The binder covers a patch of short helices and loops on a DUF7079 domain-containing protein from Morganellaceae. It is a mixed surface, with aromatic rings lying among aspartates and glutamates. The binder is a helical minibinder of 76 residues. All the structures and effects described here were computed, and none was measured.

Target sequence: MGYSLEDKALCEALSYAFIDTEIDYAYIASVAKNYPKEHVENLFFNYVAPSCYYNTVAPIPSVIYFFDPEELHANIDSIRKRKKTAYGKLRMDLFCWYLRRKFKSEWNALRSLL

Starting binder: MEEEIEKIIEEAREYMRKSIEKYSDLSEGDLYDKLRRMFFGMILYRSHRHGLDPELADELVEEIFRRLYEDVKREQ

Here is the predicted structure of the unmutated complex.
Amino acid sequence: MGYSLEDKALCEALSYAFIDTEIDYAYIASVAKNYPKEHVENLFFNYVAPSCYYNTVAPIPSVIYFFDPEELHANIDSIRKRKKTAYGKLRMDLFCWYLRRKFKSEWNALRSLL
Amino acid sequence: MEEEIEKIIEEAREYMRKSIEKYSDLSEGDLYDKLRRMFFGMILYRSHRHGLDPELADELVEEIFRRLYEDVKREQ
Repeated sequence: MGYSLEDKALCEALSYAFIDTEIDYAYIASVAKNYPKEHVENLFFNYVAPSCYYNTVAPIPSVIYFFDPEELHANIDSIRKRKKTAYGKLRMDLFCWYLRRKFKSEWNALRSLL
Repeated sequence: MEEEIEKIIEEAREYMRKSIEKYSDLSEGDLYDKLRRMFFGMILYRSHRHGLDPELADELVEEIFRRLYEDVKREQ
């Protein structure tokens, strides 16, 4: 699966589901409505969530108002590369299984508007 | 409108300050361009919550970014 310019814009919008302040699901949905729901769900849990969660566990606590789009895309590219090996794919699949449980409520809130 | 703009700027001020420090090795022109790309989406996101006109949002977002950047640069 390629990582297009349109996928980049969608991932940027989806990243706002992982900030520490109030989430504007209507804004996120206004972007995500332009894409198939299965594609949105795949990017949300398998690429955006792990990319953003990595940053949220930083040792210095801070309130996250947004994610730098260039860093977000670099993290997603790194995830795509890790998945090219059997070991990397296994580790990412296990991590993303955990993230699906952790961020189920955020996804359900977004999905309800799609 | 000006009140909401000031709220956006105040919320982002600390992040702008840290970002200027983080990328201090860049030339001033490259720094401005990097931060413009970095903050544009966040300003647009928060402007949308306040019901700003989509056709005027880009010009307003650019003005908000410029004010935020200049305010923080003047502090330093």

In the starting model, the binder's second helix supplied most of the interface. Its Met38, Phe39 and Met42 gathered around the target's Phe66, while its Tyr45 and His48 lay against the target's Tyr27. Its Lys34 and Arg37, along with Lys22 from the first helix, formed salt bridges within the target's acidic cluster of Asp68, Glu70 and Glu71. Each candidate was made from the best design so far, the incumbent, and compared with it.

The first candidate was Y15S/M38L, and predicted binding fell sharply. The binder's Tyr15, in the first helix, had rested against the target's Tyr65 and Phe66, and its Met38 against Phe66 and Asp68. The variant could not be placed reliably, so its new contacts were unknown. Serine removes a whole ring and leucine puts a branch in a flexible chain. Either might have disturbed the fit around Phe66.

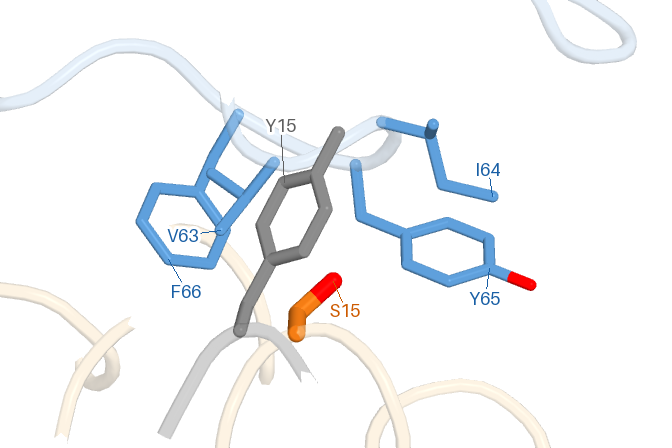
Y15S near the target's Tyr65 and Phe66, with the old side chain in gray, the new one in orange and target residues in blue. Throughout, dashed lines are the polar contacts of just the one model drawn; the text follows the consensus of the predictions, so the two can differ.

The M42Q/R46Y/H48L variant was expected to bind much less tightly than the incumbent. All three positions sit on the second helix. Met42 had touched the target's Phe66 and made a backbone hydrogen bond with Tyr16. Arg46 had hydrogen-bonded to the target's Thr21 and leaned on Tyr65, and His48 had met Tyr27. With a greasy side chain made polar, a charge removed and an imidazole replaced all at once, and no trustworthy model of the complex, the loss could not be assigned to any one edit.

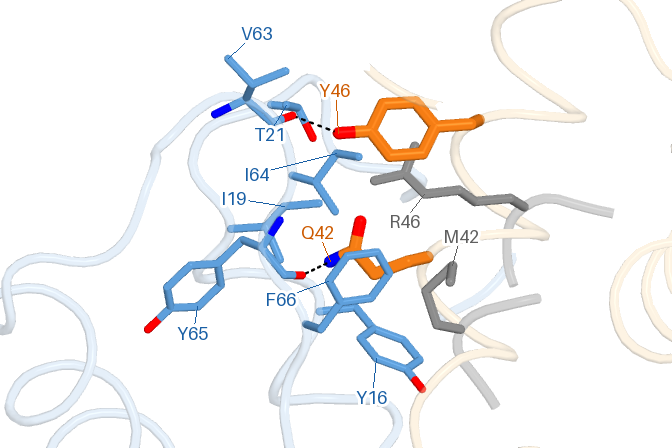
M42Q and R46Y, with the target's Tyr16, Thr21, Tyr65 and Phe66.

With Y15F/K22L/K34R installed, the design was predicted to be a far inferior binder. Phenylalanine kept the ring that faced the target's Tyr65 and Phe66 but dropped its hydroxyl. Leucine could not reproduce Lys22's salt bridge to the target's Glu71. Arginine kept the charge that Lys34 had offered to Asp68 and Glu70, though in a bulkier form. The missing salt bridge was a plausible cause, but the binding mode was too uncertain to say.

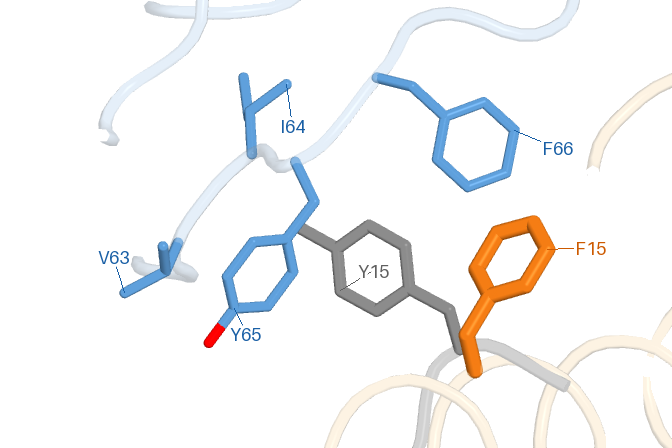
Y15F beside the target's Tyr65 and Phe66, with the variant laid onto the earlier design's pose.

The S24A/F39Y form gripped the target more tightly in the prediction. Binder position 24, in a loop, had no lasting target contact as either serine or alanine. Tyr39, on the second helix, lay against the target's Phe66 just as the phenylalanine had. The differences appeared elsewhere: the binder's Glu11 and Arg46 gained hydrogen bonds to the target's Tyr65, and Met42 came to touch it too, while Lys34 lost its close packing with Glu70. This suggested that the binder had settled a little differently against the Tyr65 loop, although which edit did it was unclear. Both were carried forward in the new incumbent.

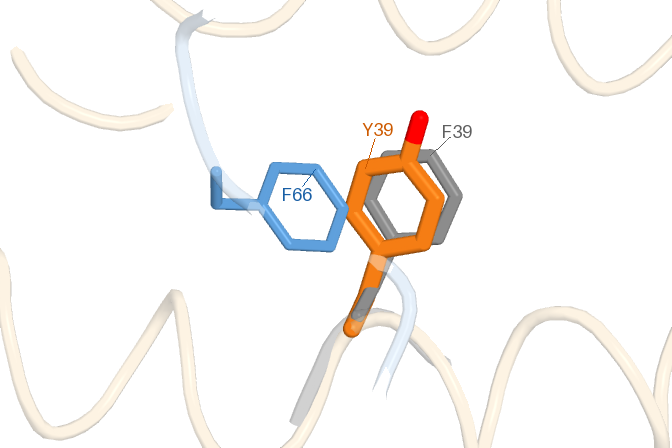
F39Y and the target's Phe66.

With M38Y, computed binding came out far weaker than for the incumbent. The binder's Met38 had fitted against the target's Phe66 and Asp68, and with tyrosine there no dependable complex emerged. Methionine is slender and can bend to follow a surface. A broad, rigid ring probably could not use the same space, even with an aromatic partner close by.

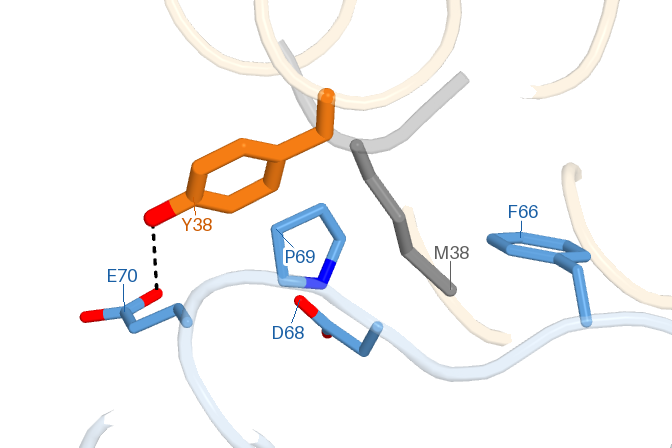
M38Y among the target's Phe66, Asp68, Pro69 and Glu70.

Predicted binding improved after F40R/M42F/D71E. Neither binder position 40, in the second helix, nor position 71, in the third, engaged the target steadily before or after. Phe42 kept the methionine's backbone hydrogen bond with the target's Tyr16 and its contacts with Tyr65 and Phe66. Meanwhile the binder's Glu11 lost its hydrogen bond and packing with Tyr65, and Arg46 lost its bond to Thr21. A ring may fill the space beside two target aromatics better than methionine does, but the other edits could have contributed through the binder's own fold. All three passed into the incumbent.

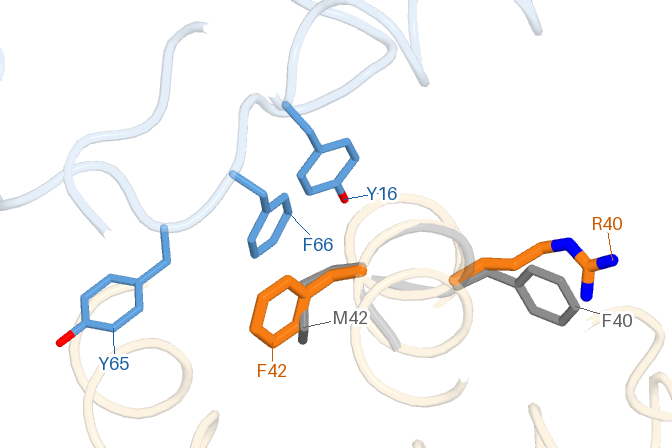
M42F and F40R, with the target's Tyr16, Tyr65 and Phe66.

Taken alone, H48V was expected to bind far less tightly than the incumbent. By this stage the binder's His48 was hydrogen-bonding to the target's Asp24 as well as lying against Ala26 and Tyr27. The valine variant found no convincing position on the target. Valine has no polar side-chain group to offer an aspartate and no flat face for a tyrosine, so it probably gave up both of the histidine's jobs.

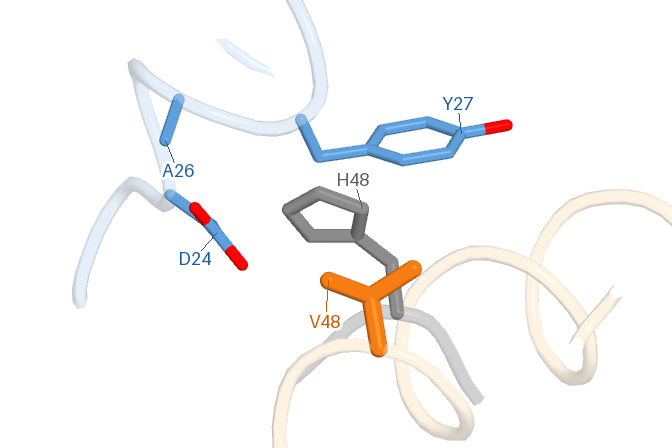
H48V near the target's Asp24, Ala26 and Tyr27.

With M38I installed, the design was modelled as a much poorer binder. Isoleucine still touched the target's Phe66 and Asp68, but its neighbors suffered. A hydrogen bond that the binder's Tyr15 had been making to the backbone of Phe66 disappeared, as did the salt bridge from Lys34 to Asp68. Isoleucine branches right next to the helix backbone and may have nudged this stretch of the target out of position. Together with the tyrosine result and the earlier leucine-containing candidate, this pointed to a site that suits an unbranched, flexible chain.

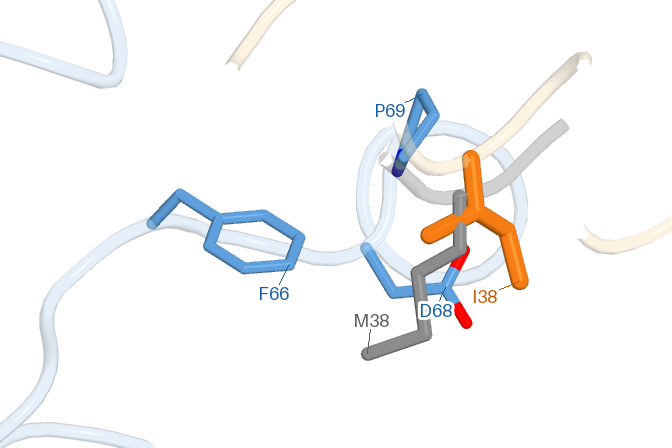
M38I with the target's Phe66, Asp68 and Pro69.

The Y32F form was predicted to hold the target more tightly, and it became the incumbent. Binder position 32 lies in the second helix and made no sustained contact with the target, with or without its hydroxyl. The contacts did not explain the gain. A more hydrophobic ring might sit better within the binder itself, but that was only a guess.

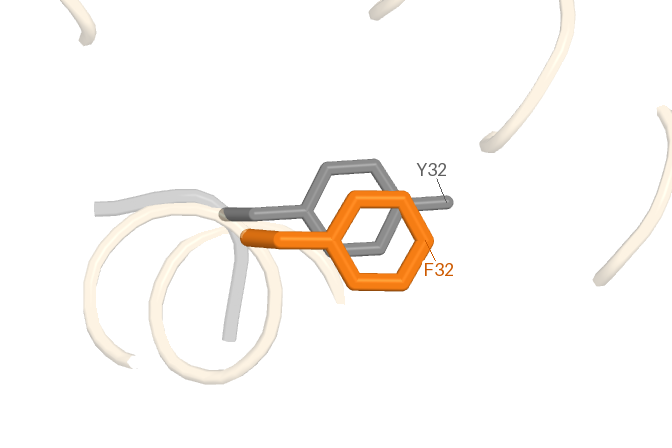
Y32F, with no target residue close enough to be drawn.

With H48N, predicted binding came out weaker than for the incumbent. Asparagine preserved the histidine's hydrogen bond to the target's Asp24 and still touched Tyr27, but it no longer reached Ala26. The setback was milder than with valine. A reasonable reading was that the polar group recovered part of the histidine's value, and that the rest depended on the ring covering more of the target's helix.

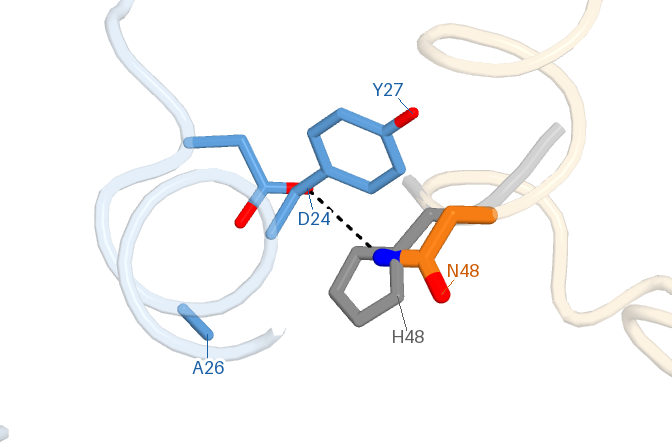
H48N beside the target's Asp24, Ala26 and Tyr27.

Computed binding dropped steeply after K18M/Y39V/Y45F. The binder's Lys18, in the first helix, had no regular partner on the target, while Tyr39 had rested on Phe66. Tyr45 had nestled among the target's Tyr16, Ile19, Asp24 and Tyr27 and hydrogen-bonded to the backbone of Glu22 and Asp24. Phenylalanine lacks the hydroxyl for such bonds, and valine at 39 offers much less surface than a ring. Either could have accounted for the loss, and the modelled complex was too doubtful to tell them apart.

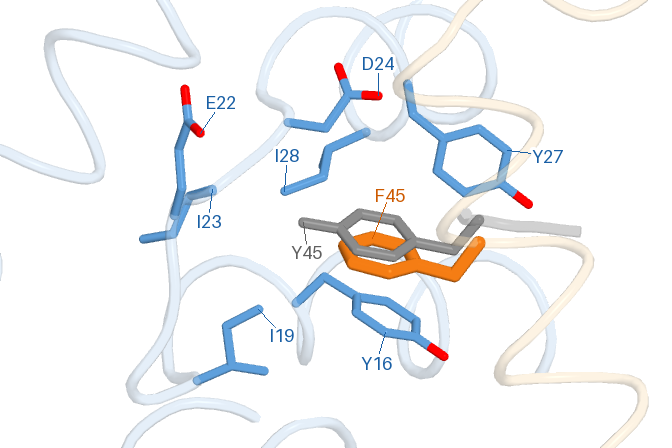
Y45F among the target's Tyr16, Ile19, Glu22, Asp24 and Tyr27, with the variant laid onto the earlier design's pose.

The E11A/Y45R variant was expected to bind far more loosely than the incumbent. Binder position 11, in the first helix, only grazed the target's Tyr65 as either residue. Arg45 still reached the target's Tyr16 and Tyr27, but it lost the tyrosine's contacts with Ile19 and Asp24 and its hydrogen bonds to the loop backbone. The binder's Phe42 also lost its bond with Tyr16 and its contact with Tyr65, and His48 let go of Asp24. Position 45 looked the likelier cause: however acidic the neighborhood, a positive charge seemed a poor substitute for a well-fitted ring and hydroxyl.

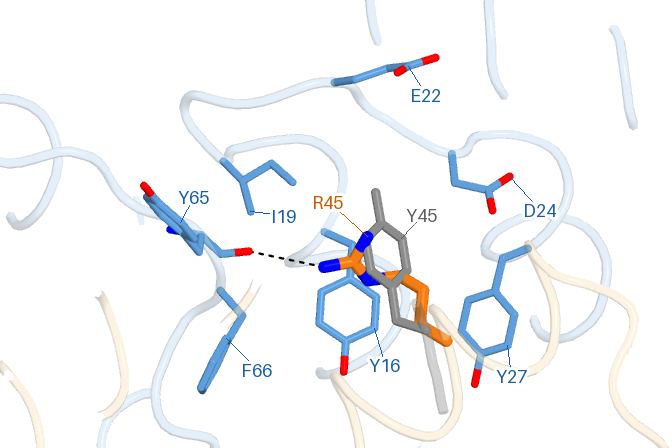
Y45R with the target's Tyr16, Ile19, Glu22, Asp24 and Tyr27.

With E11T/R49Y installed, the prediction was for an inferior binder. Thr11 made fuller contact with the target's Tyr65 than the glutamate had. On the second helix, Arg49 had formed a salt bridge with the target's Glu22, whereas Tyr49 lay against Asp24 and made a backbone hydrogen bond with it. The new contacts may not have repaid the lost charge pair, though removing Glu11 could also have carried a cost.

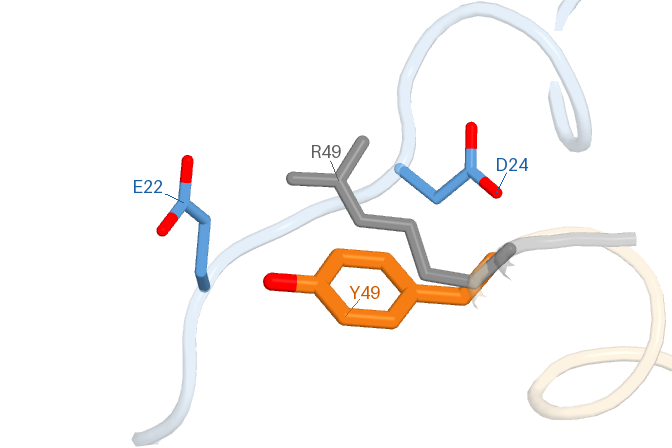
R49Y near the target's Glu22 and Asp24.

The Y15R/Y45T form had a far weaker predicted grip, and its placement on the target was unresolved. It removed the binder's ring against the target's Tyr65 and Phe66 together with the one among Tyr16, Ile19 and Tyr27. Threonine has a hydroxyl, but is probably too short to deliver it to the backbone groups that Tyr45 had reached. Arginine is long, but it brings a charge to a hydrophobic contact. Their separate effects remained unknown.

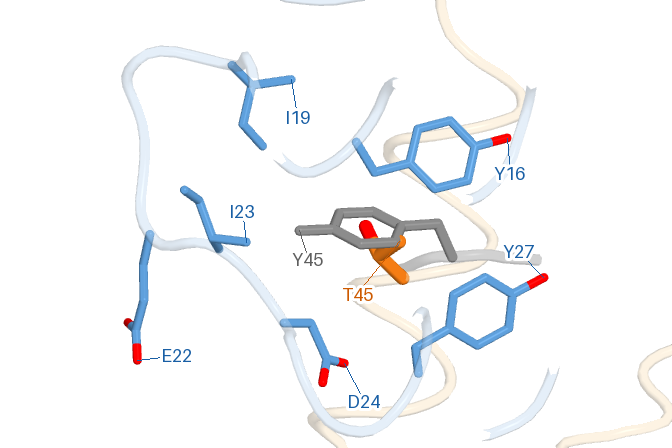
Y45T with the target's Tyr16, Ile19, Glu22, Asp24 and Tyr27.

With G41A/R49K, modelled binding came out much weaker than for the incumbent. The binder's Gly41, on the second helix, had just brushed the target's Tyr16, and Arg49 had paired with Glu22. Both edits looked mild, yet no credible complex was obtained. An added methyl group might have crowded Tyr16, or lysine might have lacked arginine's reach and hydrogen-bonding geometry.

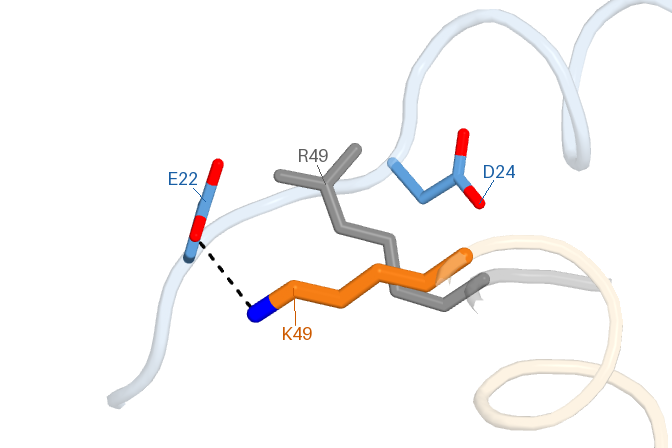
R49K beside the target's Glu22 and Asp24.

Predicted binding was reduced after E11K. The binder's lysine, like the glutamate before it, made only glancing contact with the target's Tyr65, so the contacts gave no clear reason. Reversing the charge may have upset interactions within the binder. The incumbent stayed in place.

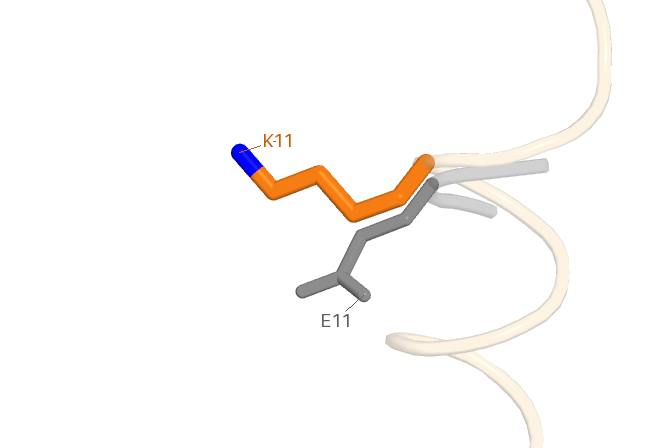
E11K, with no target residue near enough to be shown.

The best design overall was the one reached with Y32F, carrying S24A/Y32F/F39Y/F40R/M42F/D71E relative to the start. It was predicted to bind far better than the starting binder, and its interface was modelled with confidence.

Final binder: MEEEIEKIIEEAREYMRKSIEKYADLSEGDLFDKLRRMYRGFILYRSHRHGLDPELADELVEEIFRRLYEEVKREQ

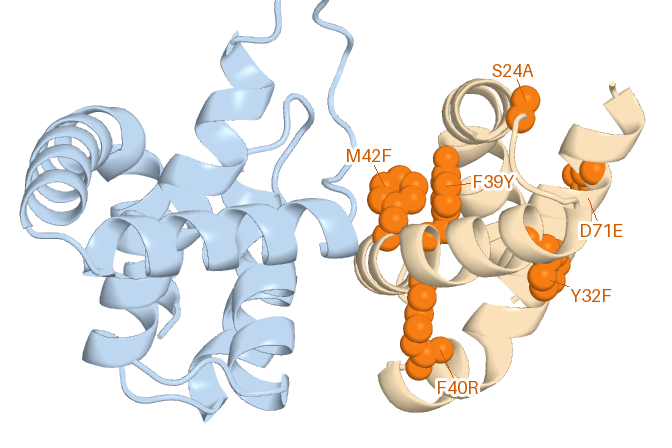
The whole final complex, with the target in pale blue, the binder in pale orange and the side chains that differ from the start as orange spheres.

For this target, the predictions favored a binder that covered two aromatic patches and paired with the acids beside them. Around the target's Tyr65 and Phe66, the best arrangement had rings at binder positions 15, 39 and 42 and a flexible methionine at 38. Around the target's Tyr16, Ile19 and Tyr27, it had Tyr45, whose ring filled the site while it hydrogen-bonded to the loop backbone, and His48, which combined a flat face with a bond to Asp24. The binder's Lys22, Lys34 and Arg37 met the target's Asp68, Glu70 and Glu71, and Arg49 met Glu22.

The clearest things to avoid, each predicted from a single edit, were a branched or bulky residue at binder position 38, a smaller side chain at 48 and lysine at 11. The predictions also favored keeping Tyr15, Gly41, Tyr45 and Arg49, although these were only ever changed alongside other residues. The predicted gains came from keeping that core, using aromatic side chains beside the target's Phe66 and editing positions that did not touch the target.